# Fitting a nanobody to a coatomer β-subunit surface

A β-sheet that mixes aromatic, aliphatic and charged side chains poses a chemical problem: a binder must cover the greasy groups without stranding polar ones away from water. Here that surface belongs to a eumetazoan coatomer beta subunit C-terminal domain-containing protein, and the binder is a nanobody. Every structure and every verdict on binding below comes from computation, not experiment.

Target sequence: MIQFIILNLQLLSGFSDPVYAEAYVNVNQYDIVLDVLVVNQSSDTLQNLSLELSTVGDLKLVDKPTPLTLAPHDFTNIKATVKVTSTENGIIFSTIAYDVRGSTSDRLCVYLQDIRIDIMVS

Starting nanobody: QVQLQESGGGLVQAGGSLRLSCAASGTSFIVILMGWYRQAPGKEREFVATIWRDGTPKYADSVKGRFTISRDNAKNTVYLQMNSLKPEDTAVYYCAVAVVGYGYSSYWGQGTQVTVSS

Structure prediction before any mutation:
Amino acid sequence: MIQFIILNLQLLSGFSDPVYAEAYVNVNQYDIVLDVLVVNQSSDTLQNLSLELSTVGDLKLVDKPTPLTLAPHDFTNIKATVKVTSTENGIIFSTIAYDVRGSTSDRLCVYLQDIRIDIMVS
Amino acid sequence: QVQLQESGGGLVQAGGSLRLSCAASGTSFIVILMGWYRQAPGKEREFVATIWRDGTPKYADSVKGRFTISRDNAKNTVYLQMNSLKPEDTAVYYCAVAVVGYGYSSYWGQGTQVTVSS
């Protein structure tokens, strides 16, 4: 099978946000693989940092990314796979949720720009 | 896939200057973020400065006004100009990069020693 790889860099949050994110989106016939660069732009240690995904359309999340701890100004990438179940277009919504080490505050979120997928042409 | 070459460290008197360089080499890739981190003996690694692909810099409070980060995108090289050095700046300085080619990857240099004598 010939795998088609569509190279799409998408900025998901801005340089002034406490968590910067951008995504490298690979679409093939059966899967969408998200590779999300995450940068802790704050002076705080972020705990239980998770990439939380939801989908609309004929898309199904295969793996939930494992939460992690991200030190001040550190960076990592998080991969997730979304199954393509038909030829209809879809949308992936994402947030990054985390706790600040040493804080009793509620869990915080950075809402990321949605990812729109054209499955029929990919 | 990407190799980092750090240079420019050494021994310098307090008040002096050093310029660190880190060149990223390998197959085709785009450098999204480059930065410098440092680790003194018995301490955790700490952030020094980062610079984004668009040239936007970020600095630790402890180095603002004394250090300047810059990059040459054509050479995939990041520089750290360190002025007004203090003994507290003594550490191993690590270059780190986040790149995109086929997906994201991050790479760390082996480190270069900076020693500031009083």
């Amino acid at each position: 099978m010939i795998q088609f790889i569509i190279l799409n860099l998408q900025l998901l949050s801005g340089f002034s946000d406490p968590v910067y994110a951008e995504a490298y989106v690979n679409v093939n016939q059966y899967d969408i693989v998200l590779d999300v660069l995450v940068v802790n732009q704050s002076s705080d240690t972020l705990q239980n940092l998770s990439l939380e995904l939801s989908t609309v359309g004929d898309l199904k999340l295969v793996d939930k990314p494992t939460p992690l701890t991200l030190a001040p100004h550190d960076f990592t990438n998080i991969k997730a796979t979304v199954k393509v179940t038909s030829t209809e277009n879809g949308i992936i919504f994402s947030t990054i949720a985390y706790d600040v080490r040493g804080s009793t505050s509620d869990r915080l979120c950075v809402y990321l720009q949605d990812i729109r997928i054209d499955i029929m042409v990919s | 896939q990407v190799q980092l070459q750090e240079s420019g460290g050494g021994l310098v008197q307090a008040g002096g200057s050093l310029r660190l360089s880190c060149a990223a080499s390998g197959t085709s890739f785009i450098v999204i973020l480059m930065g410098w981190y440092r680790q003194a003996p018995g301490k955790e690694r700490e952030f020094v400065a980062t610079i984004w692909r668009d040239g936007t810099p970020k600095y630790a409070d402890s180095v603002k006004g004394r250090f300047t980060i810059s990059r040459d995108n054509a050479k995939n090289t990041v520089y750290l100009q360190m002025n007004s050095l203090k003994p507290e700046d003594t550490a191993v300085y690590y270059c780190a990069v986040a790149v995109v080619g086929y997906g994201y990857s991050s790479y760390w240099g082996q480190g270069t020693q900076v020693t500031v004598s009083s």

Numbering is sequential along each chain, rather than by an antibody scheme. Each round makes substitutions in the template, the best design so far, which is replaced only when a variant ranks better.

## Round 1

Y104L/S106T, in CDR3, ranks worse than the starting design. In the template, Y104 hydrogen-bonds to target E22 and lies against A23, Y24, D35, L37 and N77, while S106 meets target F75. The variant cannot be placed reliably. Losing tyrosine's ring and hydroxyl is a plausible cause, though threonine may contribute.

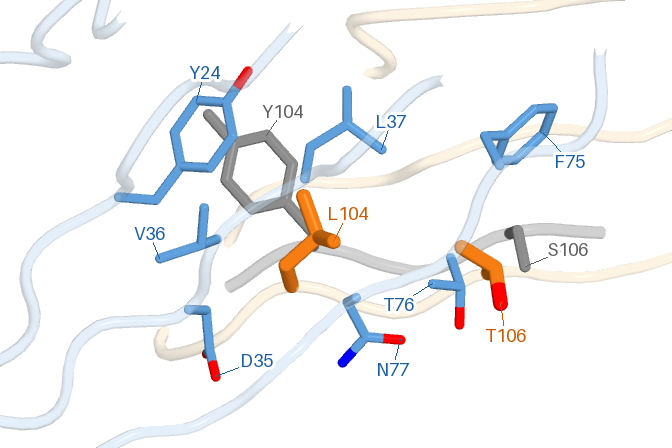
Y104L/S106T near target Y24, D35, L37 and F75, with old side chains gray, new ones orange and target residues blue. The close-ups each come from a single predicted structure, whose polar contacts are dashed; the discussion ignores those that don't recur across predictions.

## Round 2

I32E/G103R also ranks worse. I32, in CDR1, grazes target E22 and L37, and G103, in CDR3, grazes target Y24 and D35. No dependable pose emerges for the variant. Glutamate might be repelled by E22, or arginine might lack room.

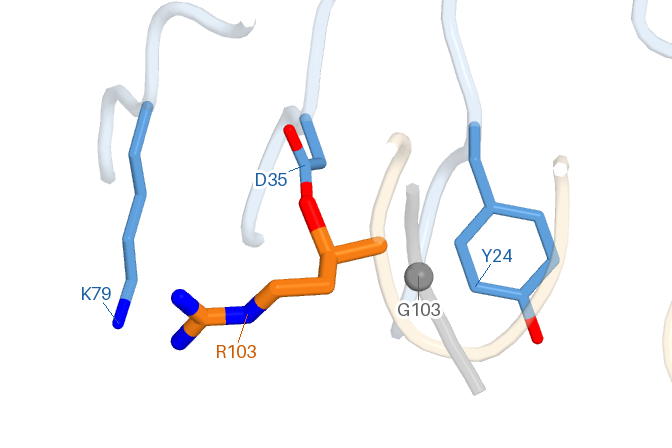
G103R beside target Y24, D35 and K79.

## Round 3

I32P/V100L ranks better and becomes the template. P32 rests against target E22 and L37, which isoleucine only brushed. In CDR3, V100 reached only target Y24, whereas L100 also covers E22, D35 and L37, suggesting that a longer hydrophobic side chain fills this patch more fully.

The pose shifts too. Binder R53 gains a salt bridge to target E22, I30 meets Y24, and the V99 backbone hydrogen-bonds to N77. Binder R45 loses its salt bridge to target D74, and Y104 leaves E22. The improvement belongs to the pair and this rearrangement together.

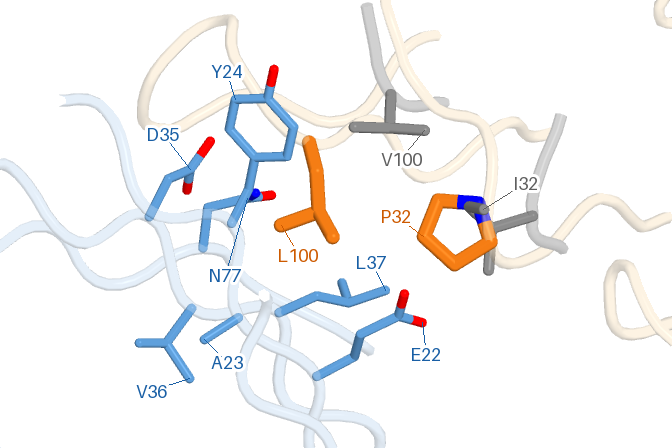
I32P/V100L among target E22, Y24, D35 and L37.

## Round 4

With R53K/G103L, the design ranks far worse. The template's R53, in CDR2, pairs with target E22, and its G103 backbone now hydrogen-bonds to target D35. The variant has no trustworthy pose. Lysine keeps the charge but lacks arginine's forked hydrogen-bonding group, while leucine may disturb a backbone shape that needs glycine.

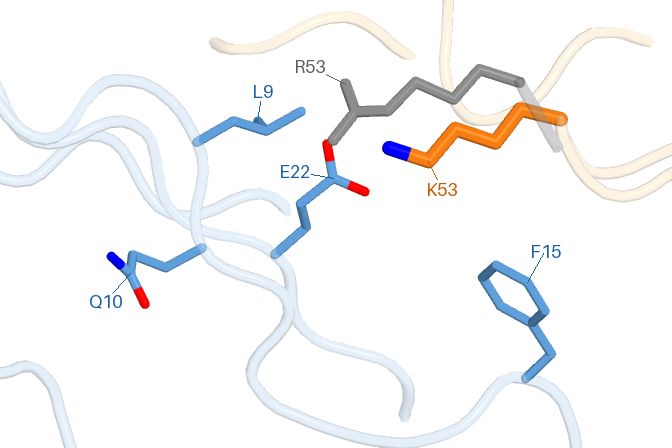
R53K with target F15 and E22.

## Round 5

S105G/S106P, in CDR3, ranks better and is carried forward. G105 skims target T76 as well as the N77 that serine brushed, and P106 keeps the contact with target F75. Binder P32 loses its packing against target E22. These small changes explain little, but flexible glycine beside rigid proline may favor the bound loop shape.

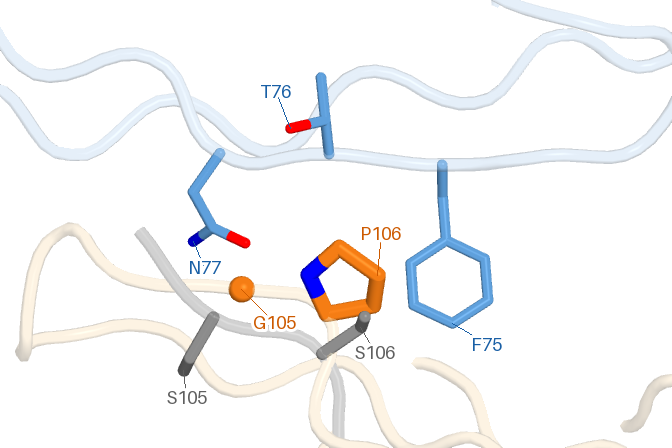
S105G/S106P alongside target F75, T76 and N77.

## Round 6

Restoring earlier residues with P32I/G105S ranks worse. I32 touches target L37 as proline did. S105 makes more contact than glycine, lying against target F75 and hydrogen-bonding to N77 through backbone and side chain. However, binder Y102 loses its backbone bond to target D35, so the local gain may come at the expense of the rest of the loop.

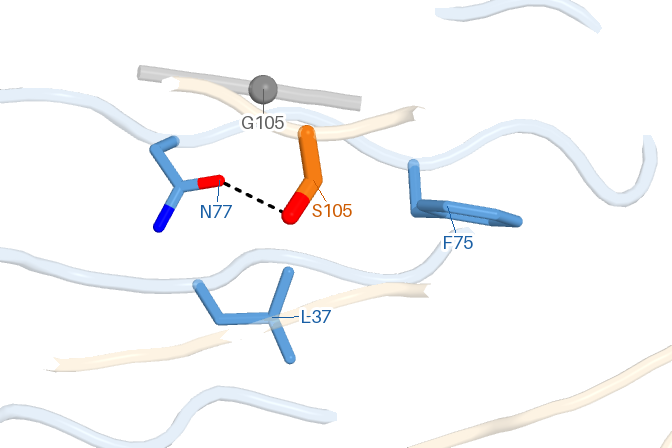
G105S near target L37, F75 and N77.

## Round 7

L33R/G101I ranks far worse. In the template, L33 of CDR1 sits against target V39 and F75, and the G101 backbone in CDR3 bonds to target D35. The variant's placement is uncertain. A charge on a hydrophobic patch and a branched residue replacing glycine are both likely liabilities.

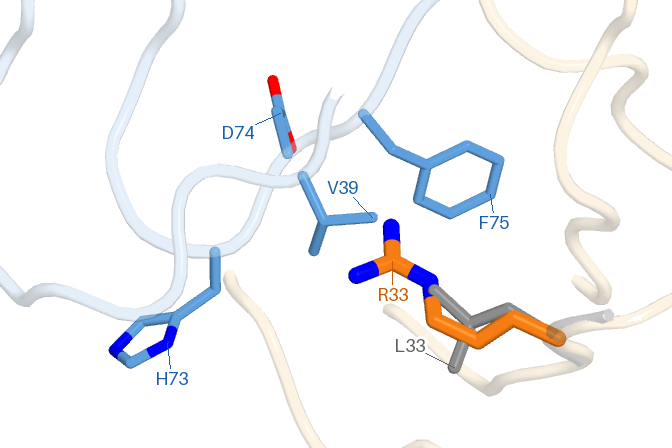
L33R, laid onto the template's pose, near target V39, H73 and F75.

## Round 8

V31I/Y102T ranks better, giving a new template. Position 31, in CDR1, has no steady target contact before or after. In CDR3, T102 keeps tyrosine's backbone bond to target D35, so that bond does not require the ring. Binder F29 gains contact with target Y24, hinting at an indirect benefit that cannot be assigned to either substitution.

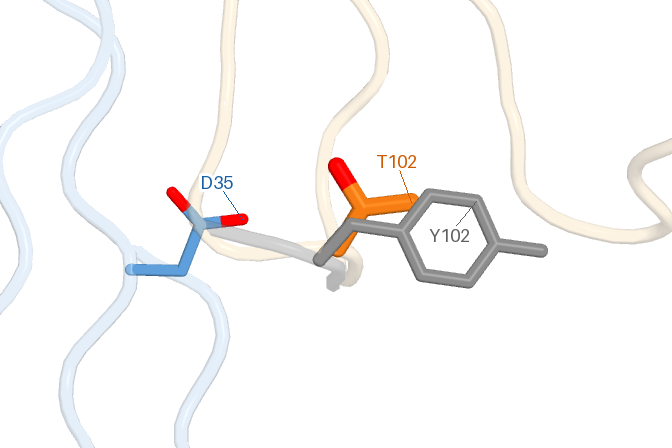
Y102T next to target D35.

## Round 9

The combination L33I/G105S ranks worse. I33 still meets target V39 and F75. S105 exchanges glycine's backbone bond to target T76 for contact with F75 and hydrogen bonds to N77, while binder A96 loses F75. Serine's return has now accompanied both this decline and that of round 6, suggesting a preference for glycine, although it is never tested alone.

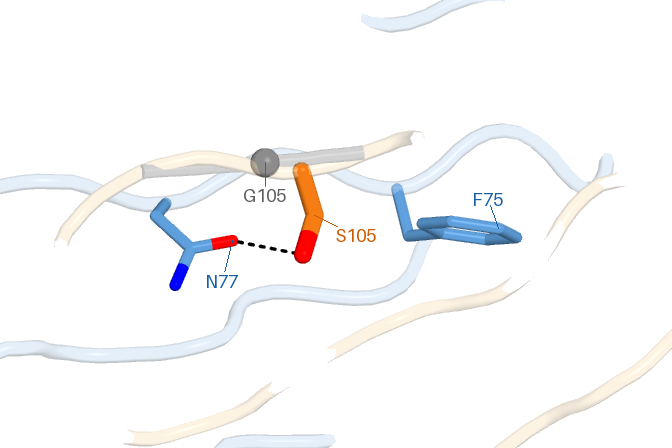
G105S beside target F75 and N77.

## Round 10

I30P/D54G ranks about the same, so the template stays. In CDR1, P30 reaches target Y24, where isoleucine no longer has a steady contact. In CDR2, G54 gives up aspartate's contact with target F15. The effects may cancel, or both may be minor.

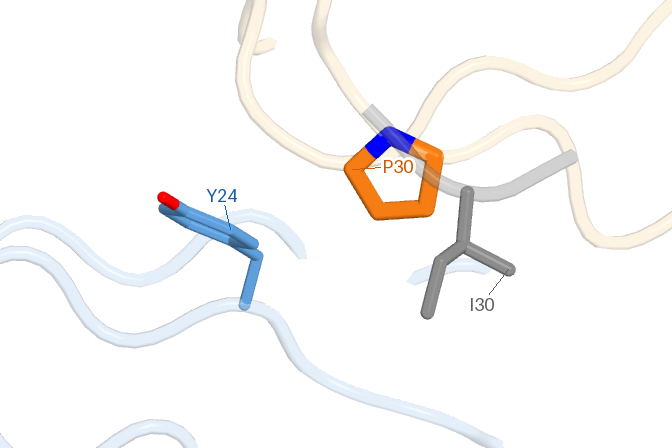
I30P near target Y24.

## Round 11

F29I/G103K ranks far worse. Neither new residue holds a steady target contact: F29's packing against target Y24 and G103's backbone bond to D35 both disappear. Backbone bonds from binder T102 to target D35 and from G105 to T76 go as well. Although lysine could in principle pair with D35, it appears instead to unsettle CDR3.

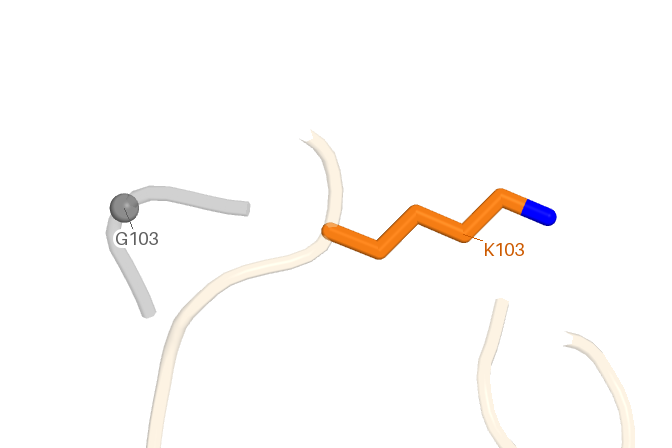
G103K, with the old binder laid onto the new pose and no target residue close enough to draw.

## Round 12

Trimming CDR1 with F29I/L33V ranks worse. I29 again misses target Y24, though binder I30 picks it up. The shorter V33 only skims target L37, V39 and F75. Binder Y37 and A96 lose F75, and G105 loses its bond to target T76. Leucine's length and shape may help seat the neighbors around F75, consistent with A96 losing that contact in round 9.

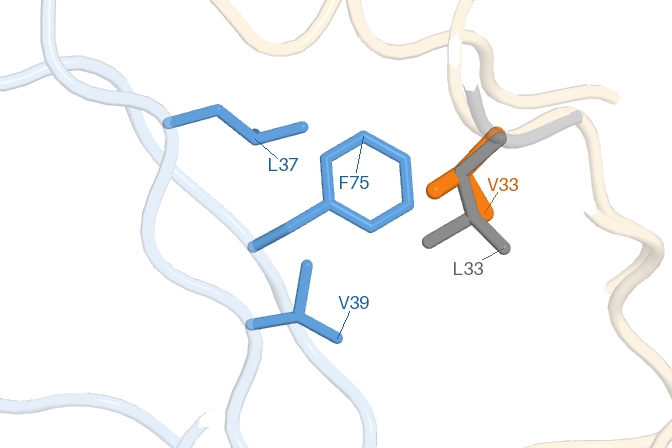
L33V facing target L37, V39 and F75.

## Round 13

L100K/G103A ranks far worse. The template's L100 spans target E22, A23, Y24, D35 and L37, and G103 bonds to D35. The variant yields no convincing pose. Despite the nearby acids, lysine may be a poor replacement for a packed leucine, and even alanine's methyl may be unwelcome at 103.

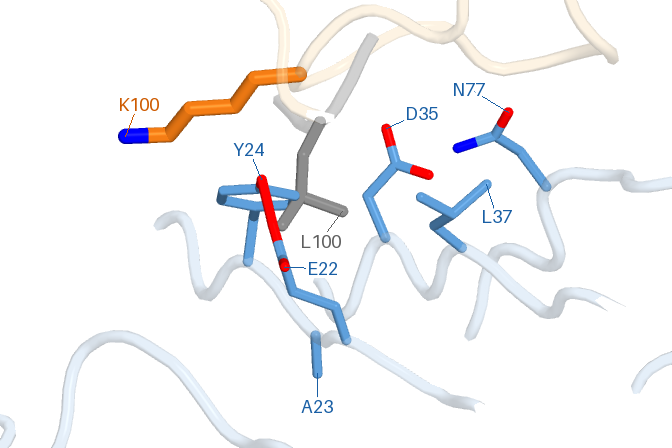
L100K among target E22, Y24, D35 and L37.

## Round 14

I30P/P57T leaves the ranking essentially unchanged and is not retained. P30 again reaches target Y24, while position 57, in CDR2, makes no steady contact as either residue. With no sacrifice at D54 this time, the added proline contact appears to be worth little.

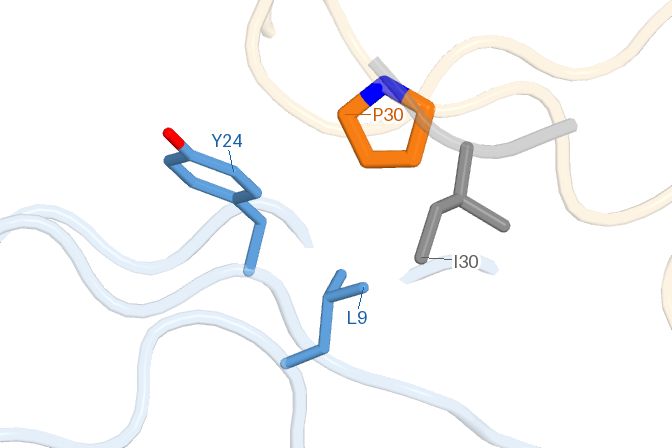
I30P with target L9 and Y24.

## Round 15

A98F/Y104Q, in CDR3, ranks far worse. In the template, A98 fits against target L37 and F75, while Y104 now only brushes target D35 and N77. No reliable pose is found for the variant. Phenylalanine probably crowds a space suited to alanine, although losing tyrosine could also alter the loop.

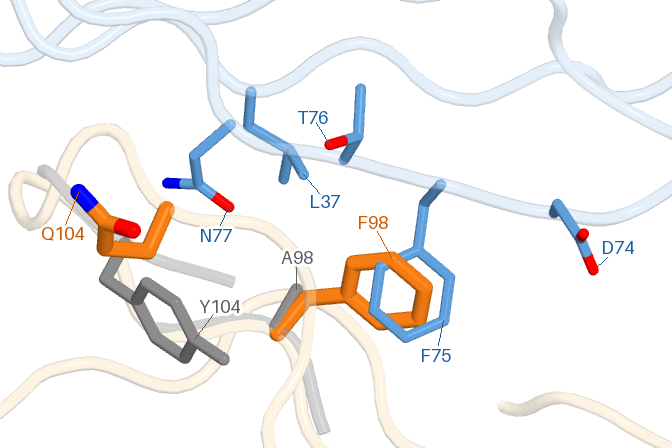
A98F/Y104Q, laid onto the template's pose, near target L37, F75 and N77.

## Round 16

K58L/L100F ranks roughly level with the template, which stays. In CDR2, L58 loses lysine's hydrogen bond to the target Q41 backbone and only grazes H73. F100 keeps target E22, Y24 and L37 but loses A23 and D35. Position 100 seems to tolerate an aromatic ring, with no evident advantage in this pairing.

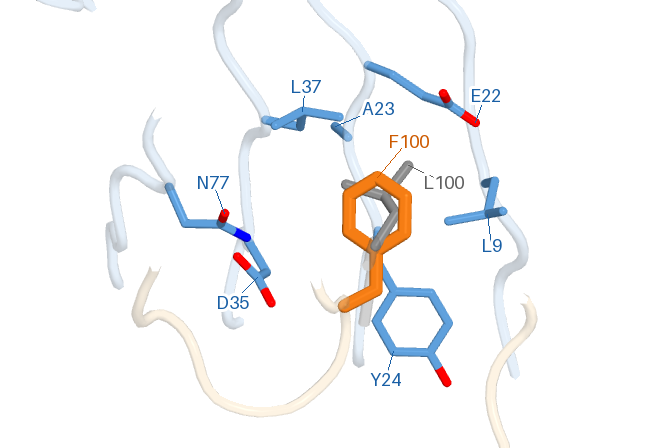
L100F among target E22, Y24, D35 and L37.

## What this target asks of a binder

The best design is the round 8 template, carrying V31I/I32P/V100L/Y102T/S105G/S106P. It ranks far better than the start, and its predicted interface is moderately confident.

Final nanobody: QVQLQESGGGLVQAGGSLRLSCAASGTSFIIPLMGWYRQAPGKEREFVATIWRDGTPKYADSVKGRFTISRDNAKNTVYLQMNSLKPEDTAVYYCAVAVLGTGYGPYWGQGTQVTVSS

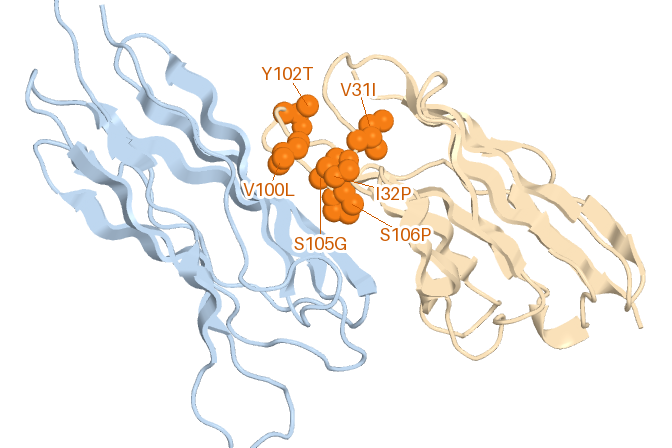
The final complex, with the target pale blue, the binder pale orange and side chains that differ from the start as orange spheres.

The predictions favor hydrophobic cover that fits closely. Binder position 100 suits leucine, or possibly phenylalanine, across target Y24 and L37, with F29 and P32 contacting the same pair. Around target F75, the favored arrangement combines L33, small A96 and A98, P106 and framework Y37. Binder W52 covers target F15, Y20 and V39, and F47 meets H73, though neither is varied here.

The modelled polar contacts rely heavily on CDR3's backbone: G101, T102 and G103 bond to target D35, V99 to N77, and G105 to T76. Binder R53 supplies the salt bridge to target E22.

Because substitutions come in pairs, individual preferences remain inferences. The predictions favor keeping glycine at binder positions 101, 105 and especially 103, where every replacement accompanies a decline. They argue against charge at 32, 33 or 100, β-branching at 33, bulk at 98, and adding contacts at the expense of CDR3's backbone hydrogen bonds.